Scientist: The target is the AXH domain of human Ataxin-1-like: PPPITSSHLPSHFMKGAIIQLATGELKRVEDLQTQDFVRSAEVSGGLKIDSSTVVDIQESQWPGFVMLHFVVGEQQSKVSIEVPPEHPFFVYGQGWSSCSPGRTTQLFSLPCHRLQVGDVCISISLQSLNSN

The starting minibinder is: KRKYLVRNRTEIETKGKVTPVEYSIEITEDEVDGVKIYSVDFNKLKRLKRRIARKVGAKNVTLINFLQ

Co-folded model of the target and the binder:
């Protein structure tokens, strides 16, 4: 089976990685908090933070991947995404979380909680663009 | 300065119609005084969201698997 390999790690999730927020502020990825995402969206113009609630977690048809199902925003839109189990999501009031937190910590050194159904993840949507 | 792509495979349901969508988010790795700094070009992100929204026939879409 094609397992998740450590050789293709996104460098920006590694503990100690410096993230430049839209505000210009620099923070380590492990130090990001909910307000950092909110403020970045505010200063970017045309973007807003939205809430994406996990409603199901399934094995993907692709070995070594999980399929996450979300309900997003006021319209309760349904979105699903395939990711490796170690992929971190930022959960309101909890911080970085993944389907396999031990794997996430092993790969990224990032402190990580277990993502569960009902968790509300930070997501980004467009702000009121259809008026034109 | 180095750029790399985070590829995402998603399905977006609008009005009972499920549309498969693949997209990539570009991460910029810059170096200042020997320190590597990562960022996303928010104008490119806005353009990506608009393109996806048009593809699925929606006024707006949400991207979940995103660094900030």
């Amino acid at each position: 089976p094609p397992p998740i390999t450590s050789s293709h790690l996104p460098s920006h999730f590694m503990k100690g990685a410096i993230i430049q927020l839209a505000t210009g502020e620099l923070k380590r990825v492990e130090d990001l908090q909910t307000q950092d995402f909110v403020r970045s969206a505010e200063v970017s113009g045309g973007l807003k933070i939205d809430s994406s609630t996990v409603v199901d977690i399934q094995e993907s048809q692709w070995p070594g991947f999980v399929m996450l199902h979300f309900v997003v925003g006021e319209q309760q839109s349904k979105v699903s995404i395939e990711v490796p189990p170690e992929h971190p999501f930022f959960v309101y009031g909890q911080g970085w979380s993944s389907c396999s937190p031990g794997r996430t910590t092993q790969l990224f050194s990032l402190p990580c909680h277990r993502l569960q159904v009902g968790d509300v993840c930070i997501s980004i949507s467009l702000q009121s663009l259809n008026s034109n | 300065k180095r750029k790399y792509l985070v590829r995402n495979r998603t399905e977006i349901e609008t009005k009972g119609k499920v549309t498969p969508v693949e997209y990539s988010i570009e991460i910029t790795e810059d170096e200042v005084d020997g320190v590597k700094i990562y960022s996303v070009d928010f104008n490119k992100l806005k353009r990506l969201k608009r393109r996806i929204a048009r593809k699925v026939g929606a006024k707006n879409v949400t991207l979940i698997n995103f660094l900030q």

Every structure and outcome here is a prediction, and none is measured.

What does R9N/V35W/Q68W do to the binder?

Colleague: Predicted affinity is about unchanged. At the binder's C-terminus, Gln68 lies against target Ile19, Leu21 and Phe37; the bulkier tryptophan keeps Ile19 but shifts toward His12, Val29, Leu32 and Trp96. Binder Asn9 loses arginine's salt bridge to target Glu82, and Trp35, like valine, only grazes target Ile18. Gains and losses may cancel. The starting design remains the incumbent.

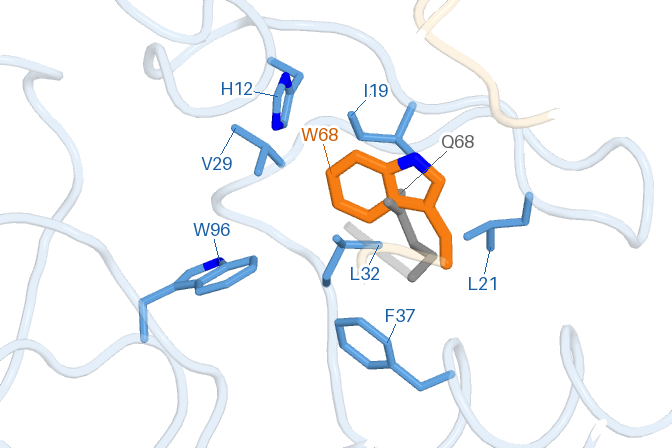
Q68W near target Ile19, Phe37 and Trp96, with the old side chain gray, the new one orange and target residues blue. Dashes in these pictures mark polar contacts in a single prediction; the description keeps to bonds found in a majority of the models.

Scientist: What about T10I, in the first strand?

Colleague: It makes no appreciable difference to predicted binding. Threonine rests against target Ile81, and isoleucine adds Val79, but neighboring binder Arg9 loses its backbone hydrogen bond to target Glu82. The incumbent stays.

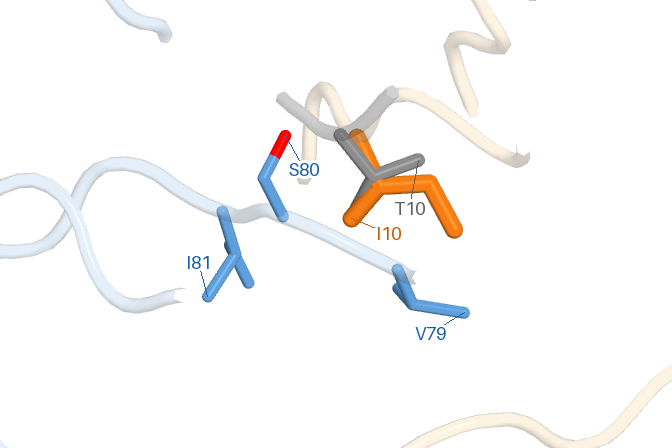
T10I beside target Val79, Ser80 and Ile81.

Scientist: And L63F, in the C-terminal loop?

Colleague: Predicted affinity holds about level, so leucine stays. Both residues form a backbone hydrogen bond with target Ile124, an interaction that needs no aromatic ring.

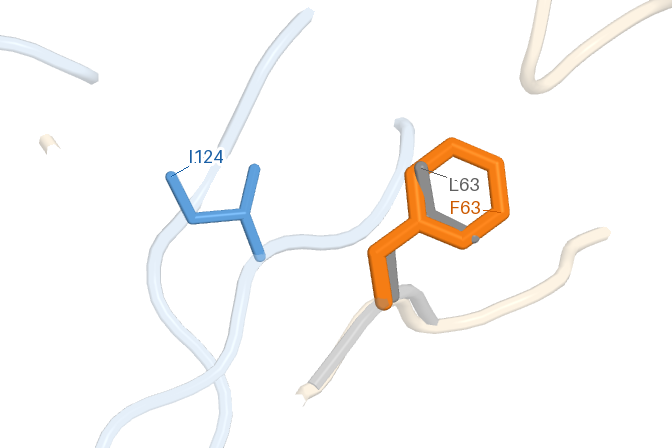
L63F beside target Ile124.

Scientist: How does K49L, in the helix, fare?

Colleague: This candidate is a far better predicted binder and becomes the incumbent. Lysine lies against target Leu47, Ile124, Ser125 and Leu126, hydrogen-bonding to the Ile124 backbone. Leucine keeps only Ser125 and Leu126, while binder Leu45 and Arg50 settle against target Ile124 and Leu126, respectively. This largely nonpolar patch probably suits leucine because shielding a charged lysine from water is costly.

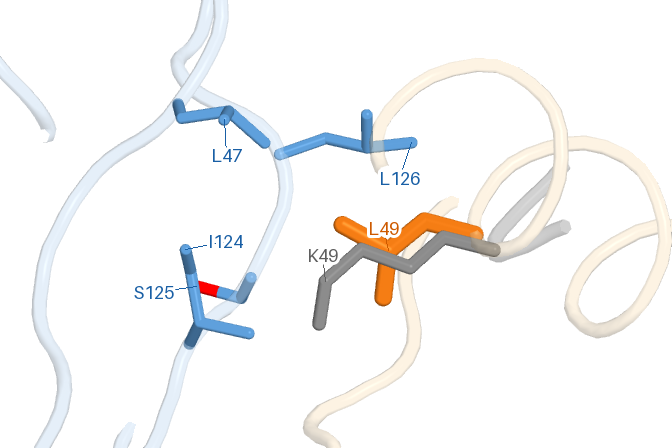
K49L among target Leu47, Ile124, Ser125 and Leu126.

Scientist: What happens with E13Y, in the first strand?

Colleague: Predicted affinity decreases slightly, so glutamate stays. Both residues lean on target Lys78 and pair with its backbone, but binder Ile12 now loses contact with target Val79. Removing a negative charge near that lysine may also cost a little.

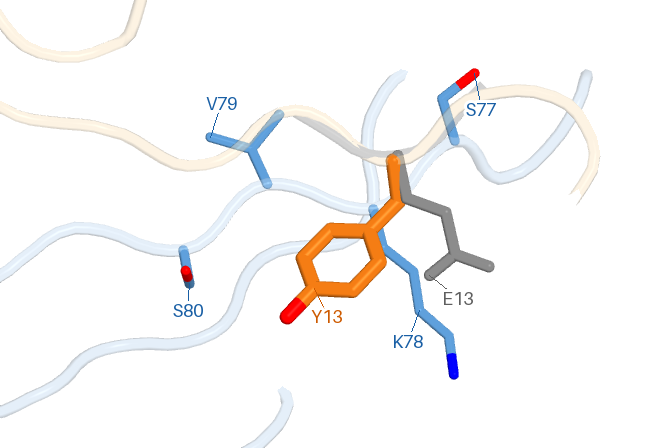
E13Y near target Lys78 and Val79.

Scientist: And N60G, in the C-terminal loop?

Colleague: It is predicted to weaken binding and is dropped. Asparagine touches target Leu126 and hydrogen-bonds to its backbone, whereas glycine merely brushes target Leu129. Losing that anchor, along with glycine's flexibility, plausibly loosens the loop.

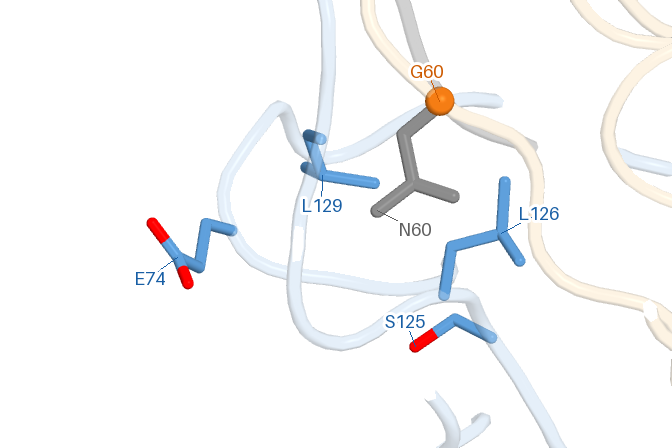
N60G near target Leu126 and Leu129.

Scientist: How about T10I/E13W/F66I?

Colleague: That candidate is a poorer predicted binder, and the incumbent stands. In the binder's loop, Phe66 nestles among target Phe37, Ile49, Ile122, Ser123 and Ile124; the smaller isoleucine reaches only Ile124. Binder Ile10 trades threonine's hydrogen bond to the target Ser80 backbone for contact with Val79 and Ile81. Binder Trp13 keeps target Lys78 and adds a hydrogen bond to Ser80. An underfilled hydrophobic pocket could explain the decline, but no substitution is isolated here.

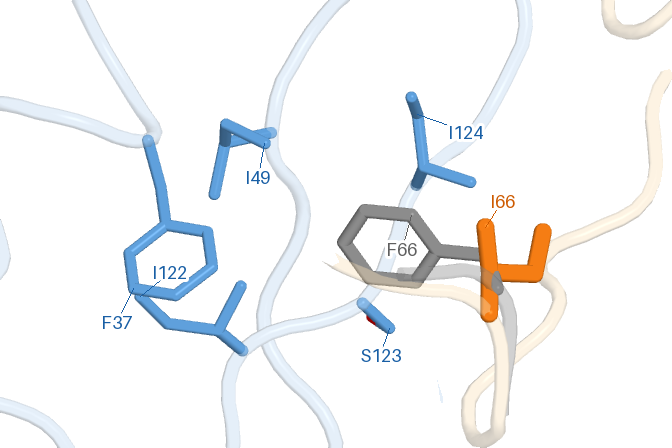
F66I among target Phe37, Ile49, Ile122 and Ile124.

Scientist: What comes of R7E/T14I/Q68L?

Colleague: Predicted affinity increases, making this the incumbent. In the binder's first strand, Glu7 rests on target Ile4, which arginine only skimmed, and Ile14 grazes target Ser77, where threonine had no steady partner. Terminal Gln68 touches target Ile19, while its replacement meets Leu21 and Phe37. Leucine seems well matched to those oily side chains, though the gain belongs to the substitutions as a group.

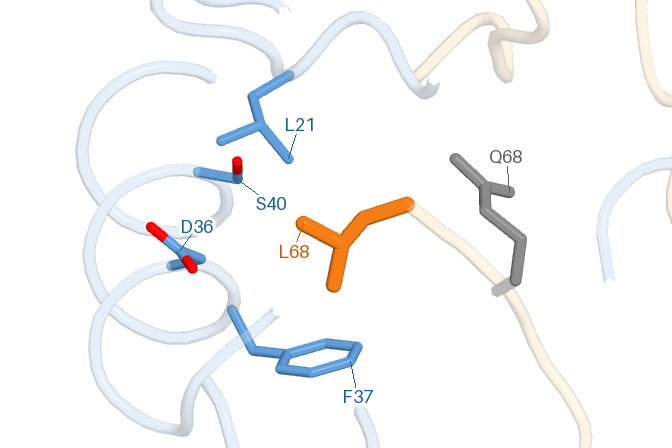
Q68L near target Leu21 and Phe37, with the old binder laid onto the new pose.

Scientist: What does T10I do on this background?

Colleague: It leaves predicted binding much the same. Isoleucine again adds target Val79 to threonine's Ile81 contact, while binder Ile64 loses target Val72. Extra nonpolar surface here appears to buy little, and threonine stays.

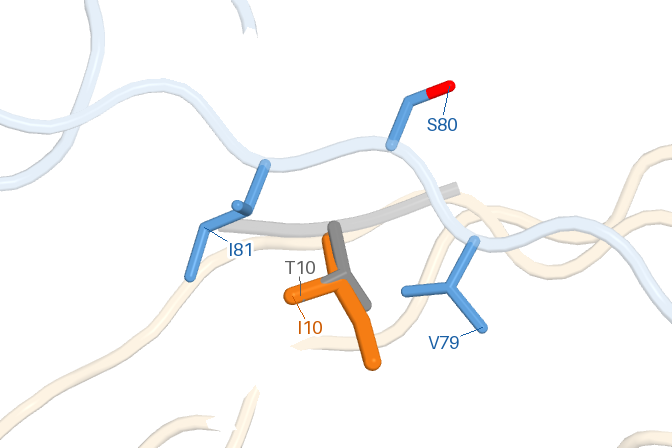
T10I alongside target Val79, Ser80 and Ile81.

Scientist: And N60S?

Colleague: The candidate is a comparable predicted binder, so asparagine is retained. Serine no longer rests against target Leu126 but preserves the hydrogen bond to its backbone, and its own backbone bonds to target Gln75. Set beside glycine, this suggests that the Leu126 hydrogen bond matters more than side-chain size.

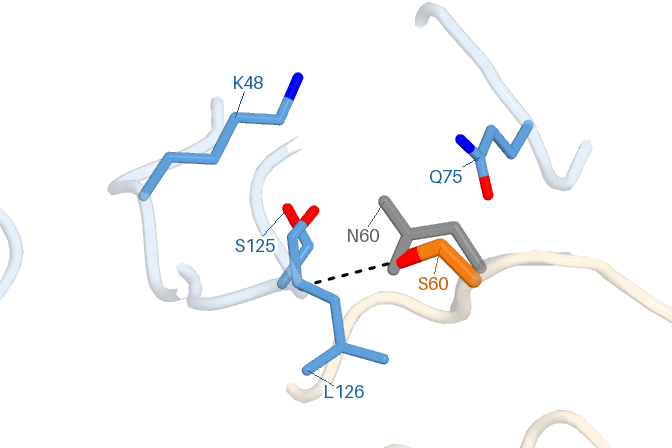
N60S near target Gln75 and Leu126.

Scientist: How does L63F fare in the present incumbent?

Colleague: Predicted affinity hardly moves, and the substitution is left out. Phenylalanine once more makes just leucine's backbone hydrogen bond to target Ile124, with no steady contact for its ring.

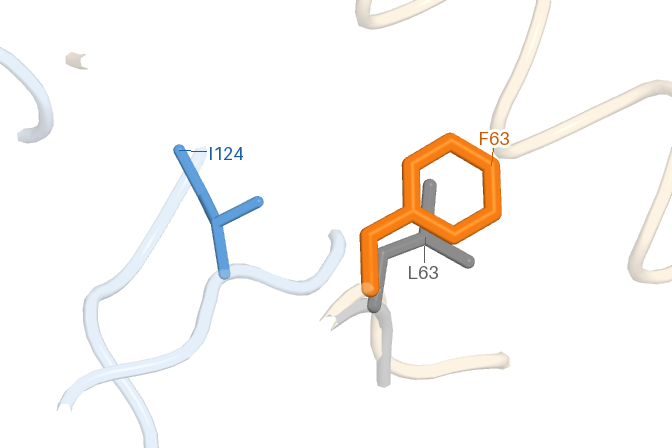
L63F next to target Ile124.

Scientist: What about I64P, next along the loop?

Colleague: It is predicted to strengthen binding slightly and joins the incumbent. Isoleucine touches target Ser52, Phe70, Val72, Val79 and Phe89; proline retains only Phe70 and Val79. Elsewhere, binder Tyr4 gains a hydrogen bond to the target Ser11 backbone. The local contacts do not explain the gain, though proline might stiffen the loop in a useful shape.

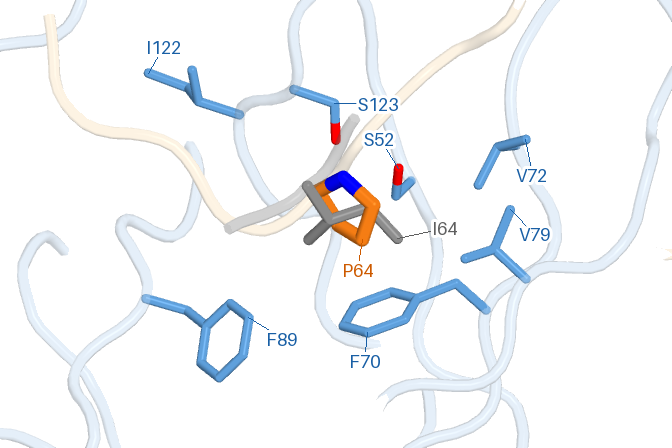
I64P among target Phe70, Val72, Val79 and Phe89.

Scientist: And N8H/P64I/L67I?

Colleague: Predicted binding is essentially unaltered, so the incumbent holds. Restoring isoleucine recovers target Phe89. Binder His8 touches target Ile81 as asparagine does, and binder Ile67 touches target His12 as leucine does. Either proline's edge is marginal or the accompanying substitutions offset its loss.

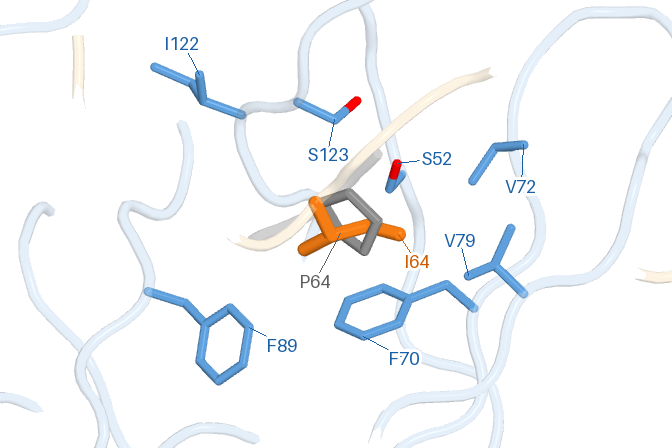
P64I among target Phe70, Val79 and Phe89.

Scientist: What does the charge reversal R9E do?

Colleague: There is little change in predicted affinity, and arginine stays. Glutamate gives up the salt bridge to target Glu82, keeps the backbone hydrogen bond with it, and picks up target Pro3. The salt bridge therefore looks dispensable on this strand.

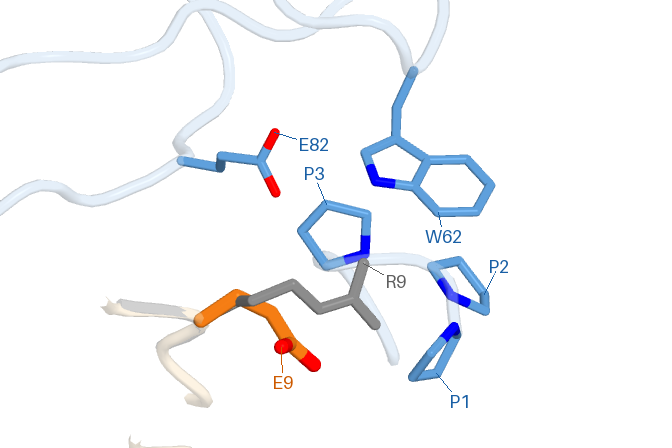
R9E near target Pro3 and Glu82.

Scientist: How about R9N/V61L/L63I?

Colleague: Predicted affinity decreases, and the candidate is set aside. Binder Asn9 keeps the backbone pairing with target Glu82 but loses the salt bridge. In the loop, Leu61 skims target Ile124 through Leu126 as valine does, and Ile63 adds side-chain contact to its backbone bond with target Ile124. However, binder Phe66 loses target Ile122 and Ser123, and binder Leu67 loses target His12. Since other candidates tolerate losing the salt bridge, a disturbed loop is the likelier cause, though neither loop substitution is tested alone.

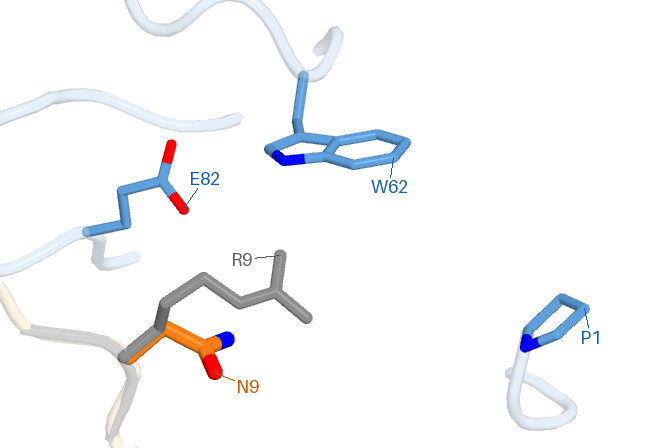
R9N near target Pro1, Trp62 and Glu82.

Scientist: Which design comes out best overall?

Colleague: The incumbent carrying R7E/T14I/K49L/I64P/Q68L is a far better predicted binder than the start, with a confidently modelled interface. Its sequence is: KRKYLVENRTEIEIKGKVTPVEYSIEITEDEVDGVKIYSVDFNKLKRLLRRIARKVGAKNVTLPNFLL

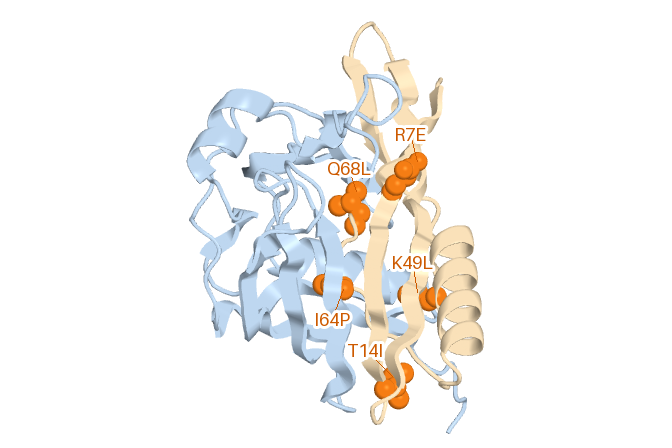
The final complex, with the target pale blue, the binder pale orange and side chains that differ from the start as orange spheres.

Scientist: What does this target want from a binder?

Colleague: The predictions favor backbone pairing supported by nonpolar contacts. Binder residues 9, 11 and 13 pair with target Glu82, Ser80 and Lys78, binder Tyr38 with target Ile18 and Gln20, and binder Leu63 with target Ile124. Binder Tyr4, Phe42, Lys46 and Asn65 also hold the modelled interface, though no candidate varies them.

The clearest preference is leucine over lysine at binder position 49, facing target Ile124 through Leu126. Position 60 appears to need a polar side chain that hydrogen-bonds to the target Leu126 backbone, and proline has a slight edge at 64. Grouped substitutions more tentatively support phenylalanine at 66 and leucine at 68, which ends up against target Ile19 and Leu32.

The predictions disfavor glycine at 60, probably aromatics at 13, and combinations that erode the pocket contacts of binder Phe66. Added hydrophobic bulk at 10 or 63 brings no predicted benefit.